# Fitting a minibinder to the scavenger receptor MARCO

How does a small helical protein hold on to a surface crowded with charge? This site on the macrophage receptor MARCO, from Holothuria leucospilota, mixes arginines and lysines with a few nonpolar side chains, spread over strands and loops. A binder must make up for the water it strips from the charged groups while also fitting the greasy ones.

Target sequence: MYVHFSQTSDGLQGIRLTDATNSLSGRVKILYDNQWGFVCGDDQWDLNDARVVCRQLGYDKATQIYTFSPRRVPKIVWMSNVQCRGNETSISSCRHERFRQGSCSIGKYAGVACQGKCIQYLNTHTCKQEAFCTNS

Starting binder, 64 residues: MSKKERDKYMKEWLEALKTANIKEIKFLLDDIRDWMMNPKYRPVMEKIYKIYEKKLKELEKAAQ

Backbone model:
């Protein structure tokens, strides 16, 4: 599950990863005021924030954060200075600042890599221990 | 949207397309779809979407 829709008291309507070829990693977008927008990848963006995002999307854990510098096109940014403790159920419950529609001053945007639950099994064709991990 | 805003959006999006590869165009198309959800921007962004789609098809055919 890489798109999550909800209605919360703070107005957050959804979250998703975009451009993920395997649904486990990508750029973080949140839905607010019926518009998808980015999260600023400032110096506060860290693994605790990623854990909250990945959990909110239904994954087991976060494995990596990254930032990206997008092409020069108009962008919407909804959140910056996100400071999750890591145990929140939604990124909207973390300390953060909101932007009006506009650019992130640092010019870098938030990304995450998530991991689903893994089940160990014996591959009967290769006779080797392998893992099957869920994507949602 | 004023005419000046539409022309600026058209210019900026088309400028980005000039140097974008197949992967980048797919990313940008996702962003363009998000912009089209807003009725204010939908008319200009639908035009940009069609131009991006045409370029993507040309590049994918050339890569075969």
């Amino acid at each position: 599950m890489y798109v999550h829709f909800s209605q919360t008291s703070d107005g957050l309507q959804g979250i998703r990863l975009t451009d993920a070829t395997n649904s486990l990693s990508g750029r973080v977008k949140i839905l607010y005021d019926n518009q998808w927008g980015f999260v600023c990848g400032d110096d506060q963006w860290d693994l605790n924030d990623a854990r909250v995002v990945c959990r909110q999307l239904g994954y087991d854990k976060a494995t990596q954060i990254y930032t990206f510098s997008p092409r020069r096109v108009p962008k919407i940014v909804w959140m910056s200075n996100v400071q999750c403790r890591g145990n929140e159920t939604s990124i909207s419950s973390c300390r953060h600042e909101r932007f009006r529609q506009g650019s992130c001053s640092i010019g870098k945007y938030a990304g995450v890599a998530c991991q689903g639950k893994c089940i160990q099994y014996l591959n009967t064709h290769t006779c080797k221990q392998e893992a099957f991990c869920t994507n949602s | 949207m004023s005419k000046k805003e539409r022309d600026k959006y058209m210019k900026e999006w088309l400028e980005a397309l000039k140097t974008a590869n197949i992967k980048e165009i797919k990313f940008l198309l996702d962003d363009i779809r998000d912009w089209m959800m807003n009725p204010k921007y939908r008319p200009v962004m639908e035009k940009i979407y069609k131009i991006y789609e045409k370029k993507l098809k040309e590049l994918e055919k050339a890569a075969q």

Every structure and binding outcome here comes from computation, not measurement. Each step mutates the best design so far and is compared with it.

## Step 1: D34T

Binder D34, in helix 2, forms salt bridges with target R16 and K29, a backbone hydrogen bond with Q35 and a contact with W36. What does threonine do here?

Prediction: Computed binding goes down sharply, and no reliable bound structure emerges. Threonine has no charge to offer the two basic residues, which probably explains the loss.

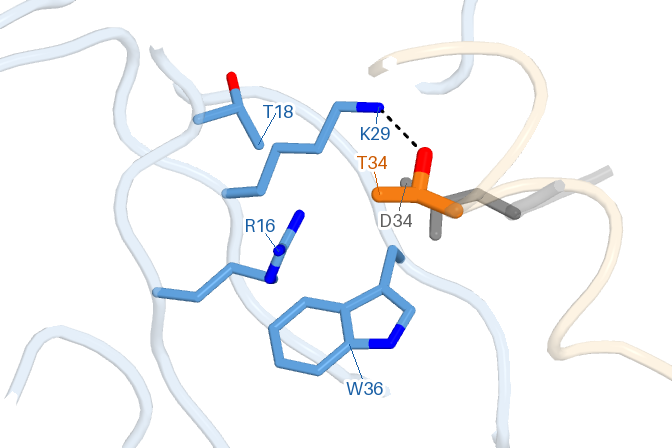
D34T with target R16, T18, K29 and W36; the old side chain is gray, the new one orange and the target's residues blue. Here and below, any dashes link polar atoms that lie close in one sampled model; the text follows the consensus of the predictions, so the two can differ.

## Step 2: A20L

Binder A20, in a loop, only grazes target R71. How does the larger leucine fare?

Prediction: Predicted affinity is lower. Leucine rests against R71, but binder A16 loses its contact with that arginine and binder T19 loses both hydrogen bonds to it. The added bulk seems to displace a better arrangement.

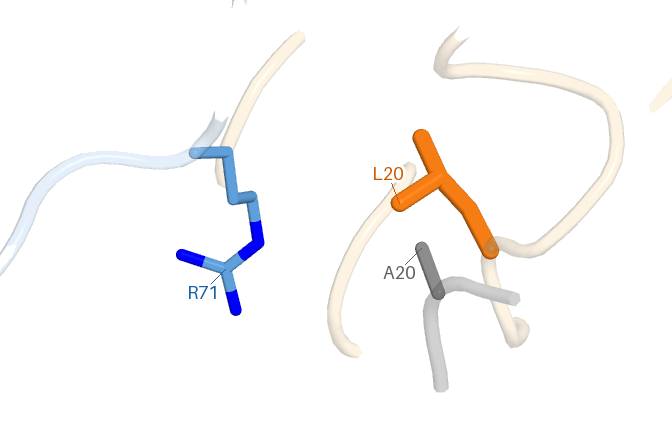
A20L with target R71.

## Step 3: D34V

What happens when valine replaces binder D34, the partner of target R16, K29, Q35 and W36?

Prediction: The mutation is predicted to be very damaging, leaving the binder's placement uncertain. Like threonine, valine is branched and uncharged, so it cannot replace the salt bridges.

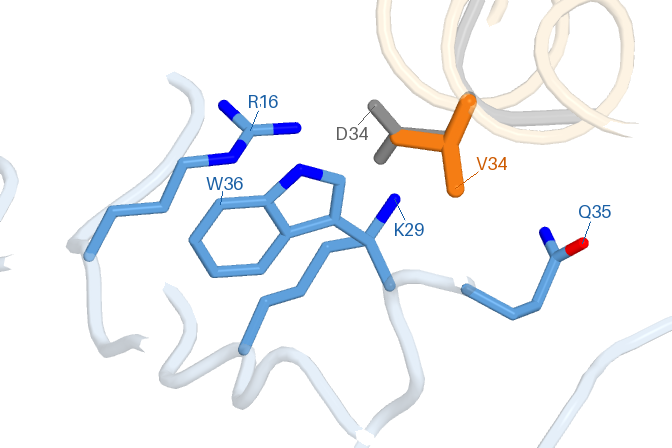
D34V laid onto the earlier design's pose, with target R16, K29, Q35 and W36.

## Step 4: A16L and D34N

Binder A16, in helix 1, lies against target R71, while D34 pairs with target R16 and K29. What do leucine and asparagine do together?

Prediction: Predicted affinity is far lower, with no dependable model of the complex. Asparagine keeps roughly the shape of aspartate without its charge, again suggesting that charge matters, though A16L may share the blame.

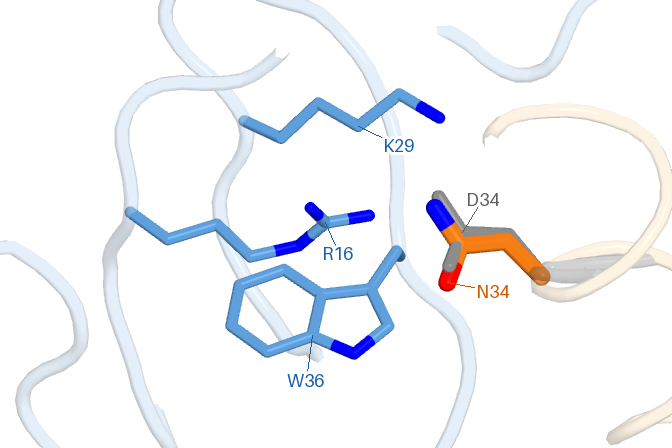
D34N laid onto the earlier design's pose, with target R16, K29 and W36.

## Step 5: L28Q

Binder L28, in helix 2, brushes target R71 and V73. How does polar glutamine compare?

Prediction: The change is computed to be unfavorable. Glutamine makes the same faint contacts, and binder D31 gains a salt bridge with target K75, so the contacts do not explain the decline. Leucine may help support the binder's own fold.

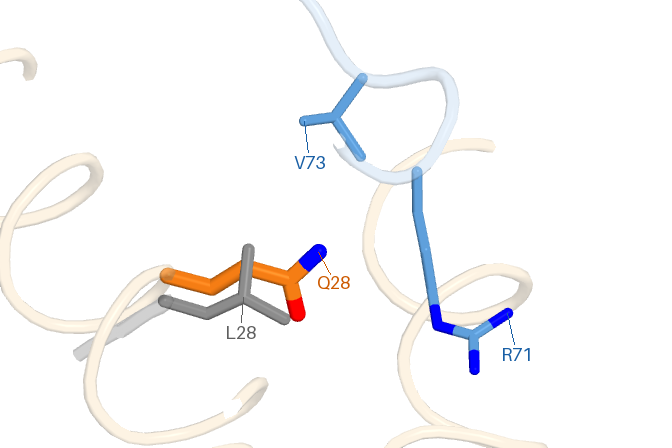
L28Q with target R71 and V73.

## Step 6: Y9W

Binder Y9, in helix 1, sits against target P74. What follows from swapping it for tryptophan?

Prediction: Computed binding goes up, and Y9W is carried forward. Tryptophan keeps the P74 contact, and binder D30 gains a salt bridge with target K29. Aromatic faces suit proline, and the broader ring may cover it better.

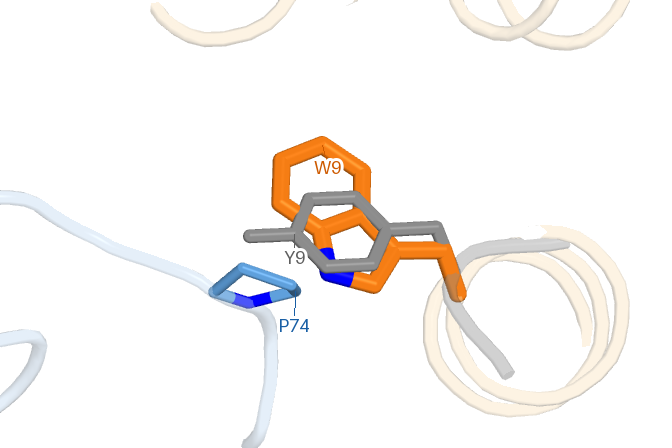
Y9W with target P74.

## Step 7: A16E

Binder A16 touches target R71. What is the effect of placing glutamate there?

Prediction: The mutation is predicted to be harmful. Glutamate forms salt bridges with target R71 and R72, makes a backbone hydrogen bond with R71 and touches V73. However, binder T19 loses its backbone hydrogen bond to R71, and the new, probably exposed, charge pairs may not repay that disturbance.

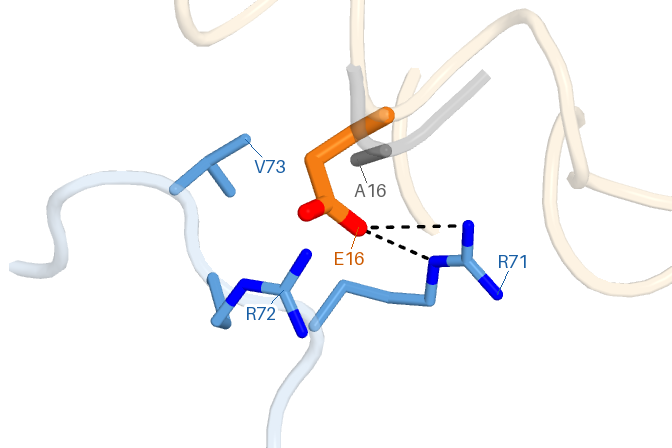
A16E with target R71, R72 and V73.

## Step 8: F27E

Binder F27, in helix 2, contacts target D19 and R27 and has a backbone hydrogen bond with the latter. How does glutamate do between an acid and a base?

Prediction: It is predicted to be tolerated, with no real gain, and F27 stays. Glutamate keeps the hydrogen bond and the D19 contact, although it brings like charges together. The aromatic ring appears dispensable.

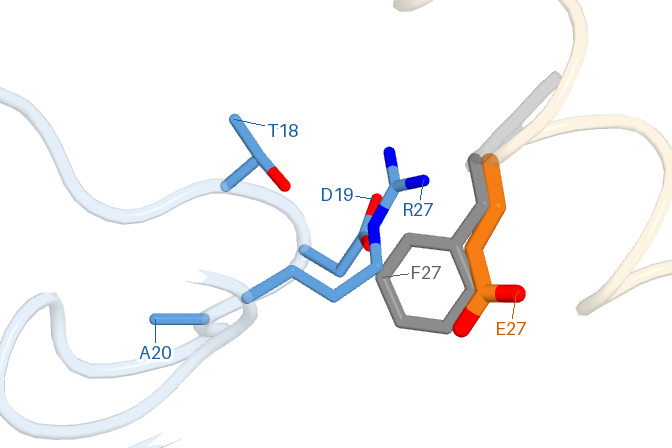
F27E with target T18, D19, A20 and R27.

## Step 9: L28G and D31E

In the current model, binder L28 leans on target R71 and V73, and D31, also in helix 2, forms salt bridges with target R27 and K29. What if the first shrinks and the second lengthens?

Prediction: Computed binding goes down steeply. Glycine makes no lasting contact, and glutamate keeps target R27 but trades K29 for K75. Binder A16 loses its R71 contact, and binder T19 and F27 each lose a backbone hydrogen bond. Glycine may loosen the helix, but either mutation could be responsible.

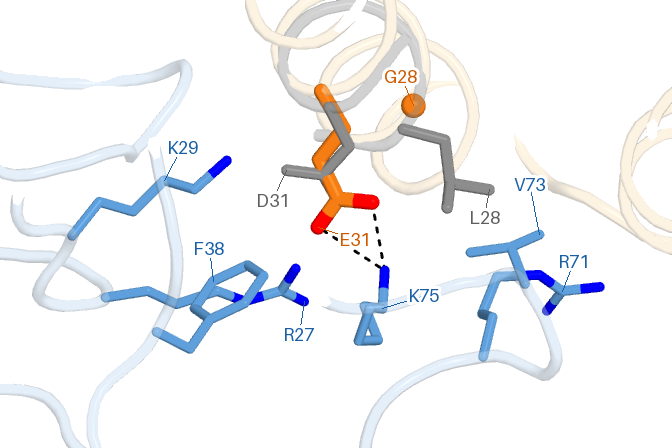
L28G and D31E with target R27, K29, R71, V73 and K75.

## Step 10: K26I and D30T

In helix 2, binder K26 touches target A20, while D30 touches target T18 and forms salt bridges with R16, R27 and K29. What comes of removing both charges?

Prediction: The pair is predicted to be harmless but no improvement, and is not kept. Isoleucine still meets target A20, and threonine retains only T18. The salt bridges of D30 seem expendable, perhaps because binder D31 and D34 serve the same basic residues.

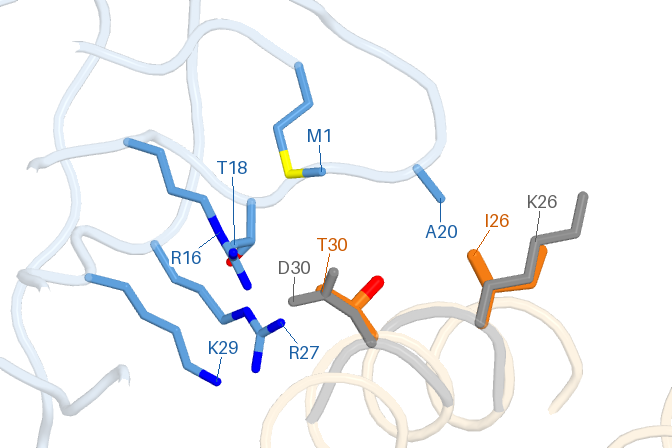
K26I and D30T with target R16, T18, A20, R27 and K29.

## Step 11: F27L and D30T

Binder F27 lies against target D19 and R27, and D30 pairs with target R16, R27 and K29. How do leucine and threonine work in combination?

Prediction: Predicted affinity is higher, and both mutations join Y9W. Leucine keeps the packing with target D19 and R27, without the backbone hydrogen bond, and threonine now hydrogen-bonds to that arginine. The smaller leucine may let threonine settle there, but neither mutation is tested alone.

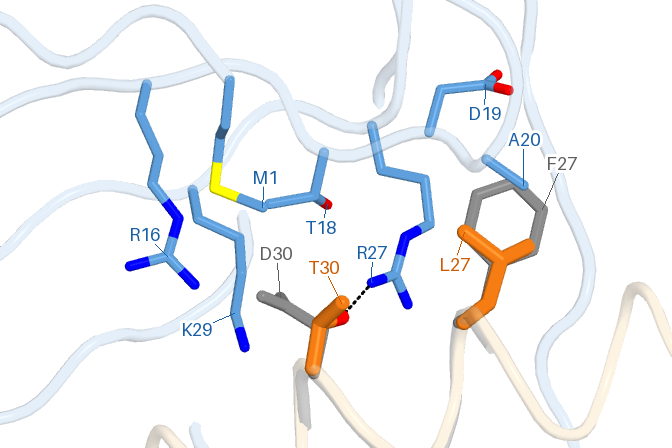
F27L and D30T with target R16, T18, D19, R27 and K29.

## Step 12: A16F

What does phenylalanine do in place of binder A16, which nestles against target R71?

Prediction: The swap is computed to be unfavorable. The ring only skims target R71 and V73, binder T19 loses both hydrogen bonds to R71, and binder W35 loses its bond to the backbone of target P74. As with glutamate, a larger side chain seems to unsettle the fit against this loop.

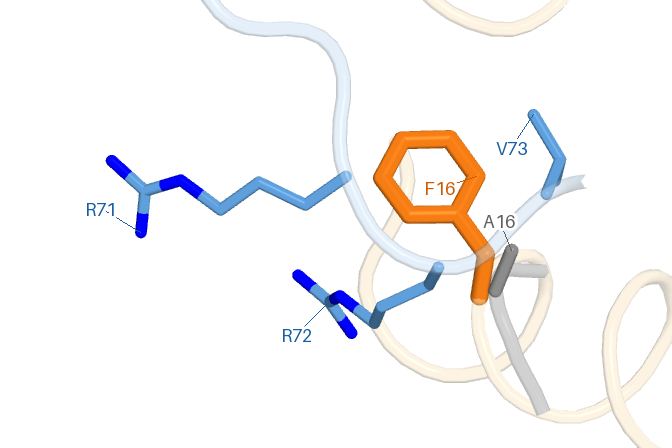
A16F with target R71, R72 and V73.

## Step 13: M37R

Binder M37, in helix 2, rests on target W36. How does arginine compare?

Prediction: Computed binding is about unchanged, so M37 stays. Arginine gives up the W36 contact for a hydrogen bond with target N34, apparently an even exchange.

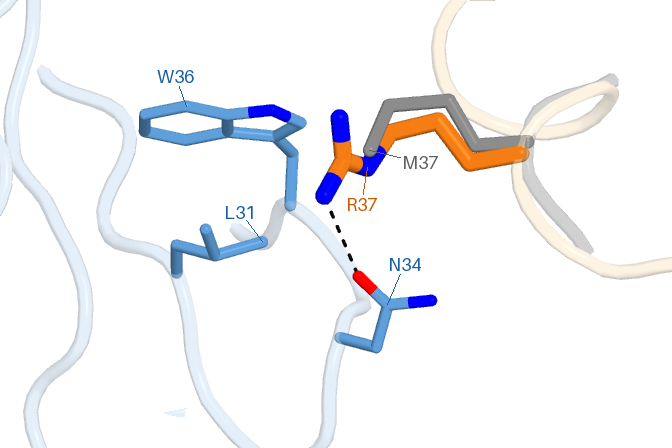
M37R with target L31, N34 and W36.

## Step 14: A16K and L27R

Binder A16 meets target R71, and binder L27 meets target D19 and R27. What happens when both become positively charged?

Prediction: The pair is predicted to be highly damaging, and no trustworthy binding pose remains. Each new charge would sit near a target arginine, so repulsion is plausible, as is crowding at position 16. Their separate effects are unknown.

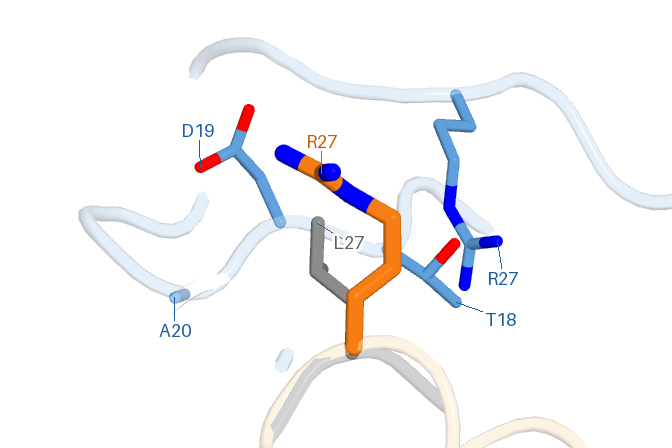
L27R laid onto the earlier design's pose, with target T18, D19, A20 and R27.

## Step 15: E12Y and K23R

Binder E12, in helix 1, now lightly touches target R72, V73 and P74, while K23, in helix 2, grazes target A20. What do tyrosine and arginine bring?

Prediction: Predicted affinity holds roughly level, and neither is kept. Tyrosine lies against target P74 and arginine forms a salt bridge with target D19. These contacts may be too peripheral to add much.

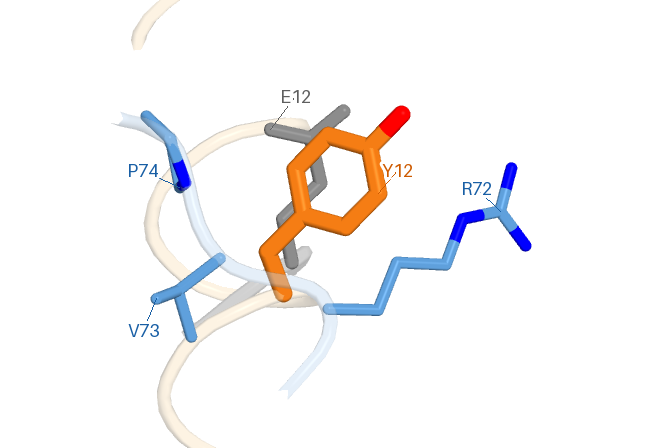
E12Y with target R72, V73 and P74.

## Step 16: E12R and L28E

Binder E12 skirts target R72, V73 and P74, and L28 presses against target R71. What results from arginine at the first position and glutamate at the second?

Prediction: Computed binding goes down a long way. Arginine contacts P74 and glutamate forms a salt bridge with R71, but binder T19 loses both hydrogen bonds to R71, and binder A16 swaps its packing there for a backbone hydrogen bond. That rearrangement is a likely cost, though it cannot be assigned to one mutation.

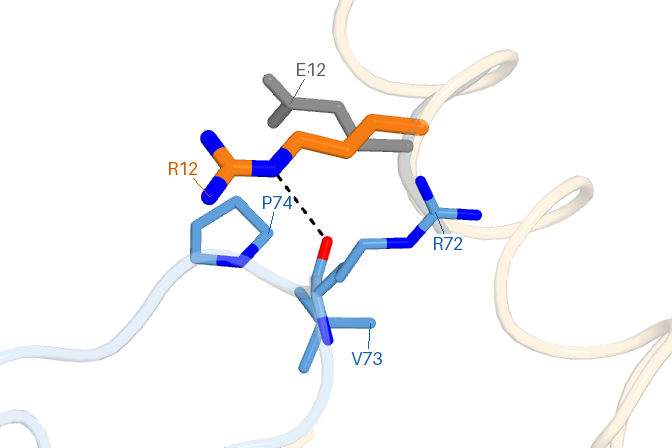
E12R with target R72, V73 and P74.

## The resulting design

The best design overall comes from step 11 and carries Y9W, F27L and D30T. Its predicted affinity is far higher than that of the starting binder, and its interface is modelled with confidence.

Final sequence: MSKKERDKWMKEWLEALKTANIKEIKLLLTDIRDWMMNPKYRPVMEKIYKIYEKKLKELEKAAQ

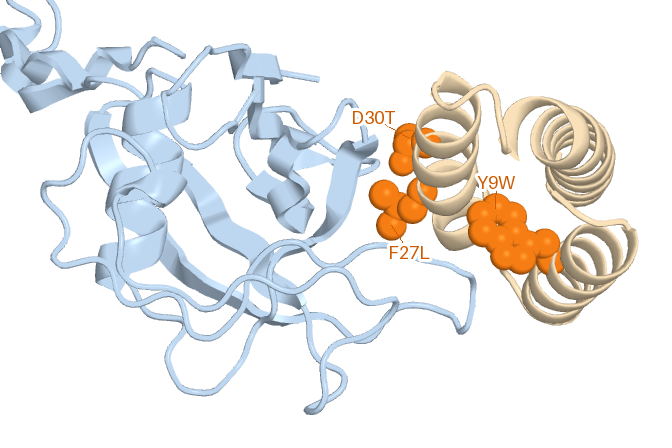
The whole final complex, with the target pale blue, the binder pale orange and the side chains that differ from the start as orange spheres.

## What does this target want from a binder?

On the strands, the predictions favor aspartate at binder position 34, paired with target R16 and K29. Binder D31 bridges target R27 and K29, though it is never changed alone. Not every nearby position needs an acid: leucine at 27 with threonine at 30 is computed to be favorable.

Along the target loop from R71 to I76, the predictions favor tryptophan at binder position 9 against P74, beside the untested W13 and W35. Around target R71, they favor small alanines at binder positions 16 and 20 and leucine at 28, with binder T19 supplying hydrogen bonds and E24 a salt bridge.

They argue against neutralizing position 34, enlarging 16 or 20, replacing the leucine at 28, and making 16 and 27 positive together. A new salt bridge is no guarantee of better predicted binding, especially when it costs binder T19 its hold on target R71.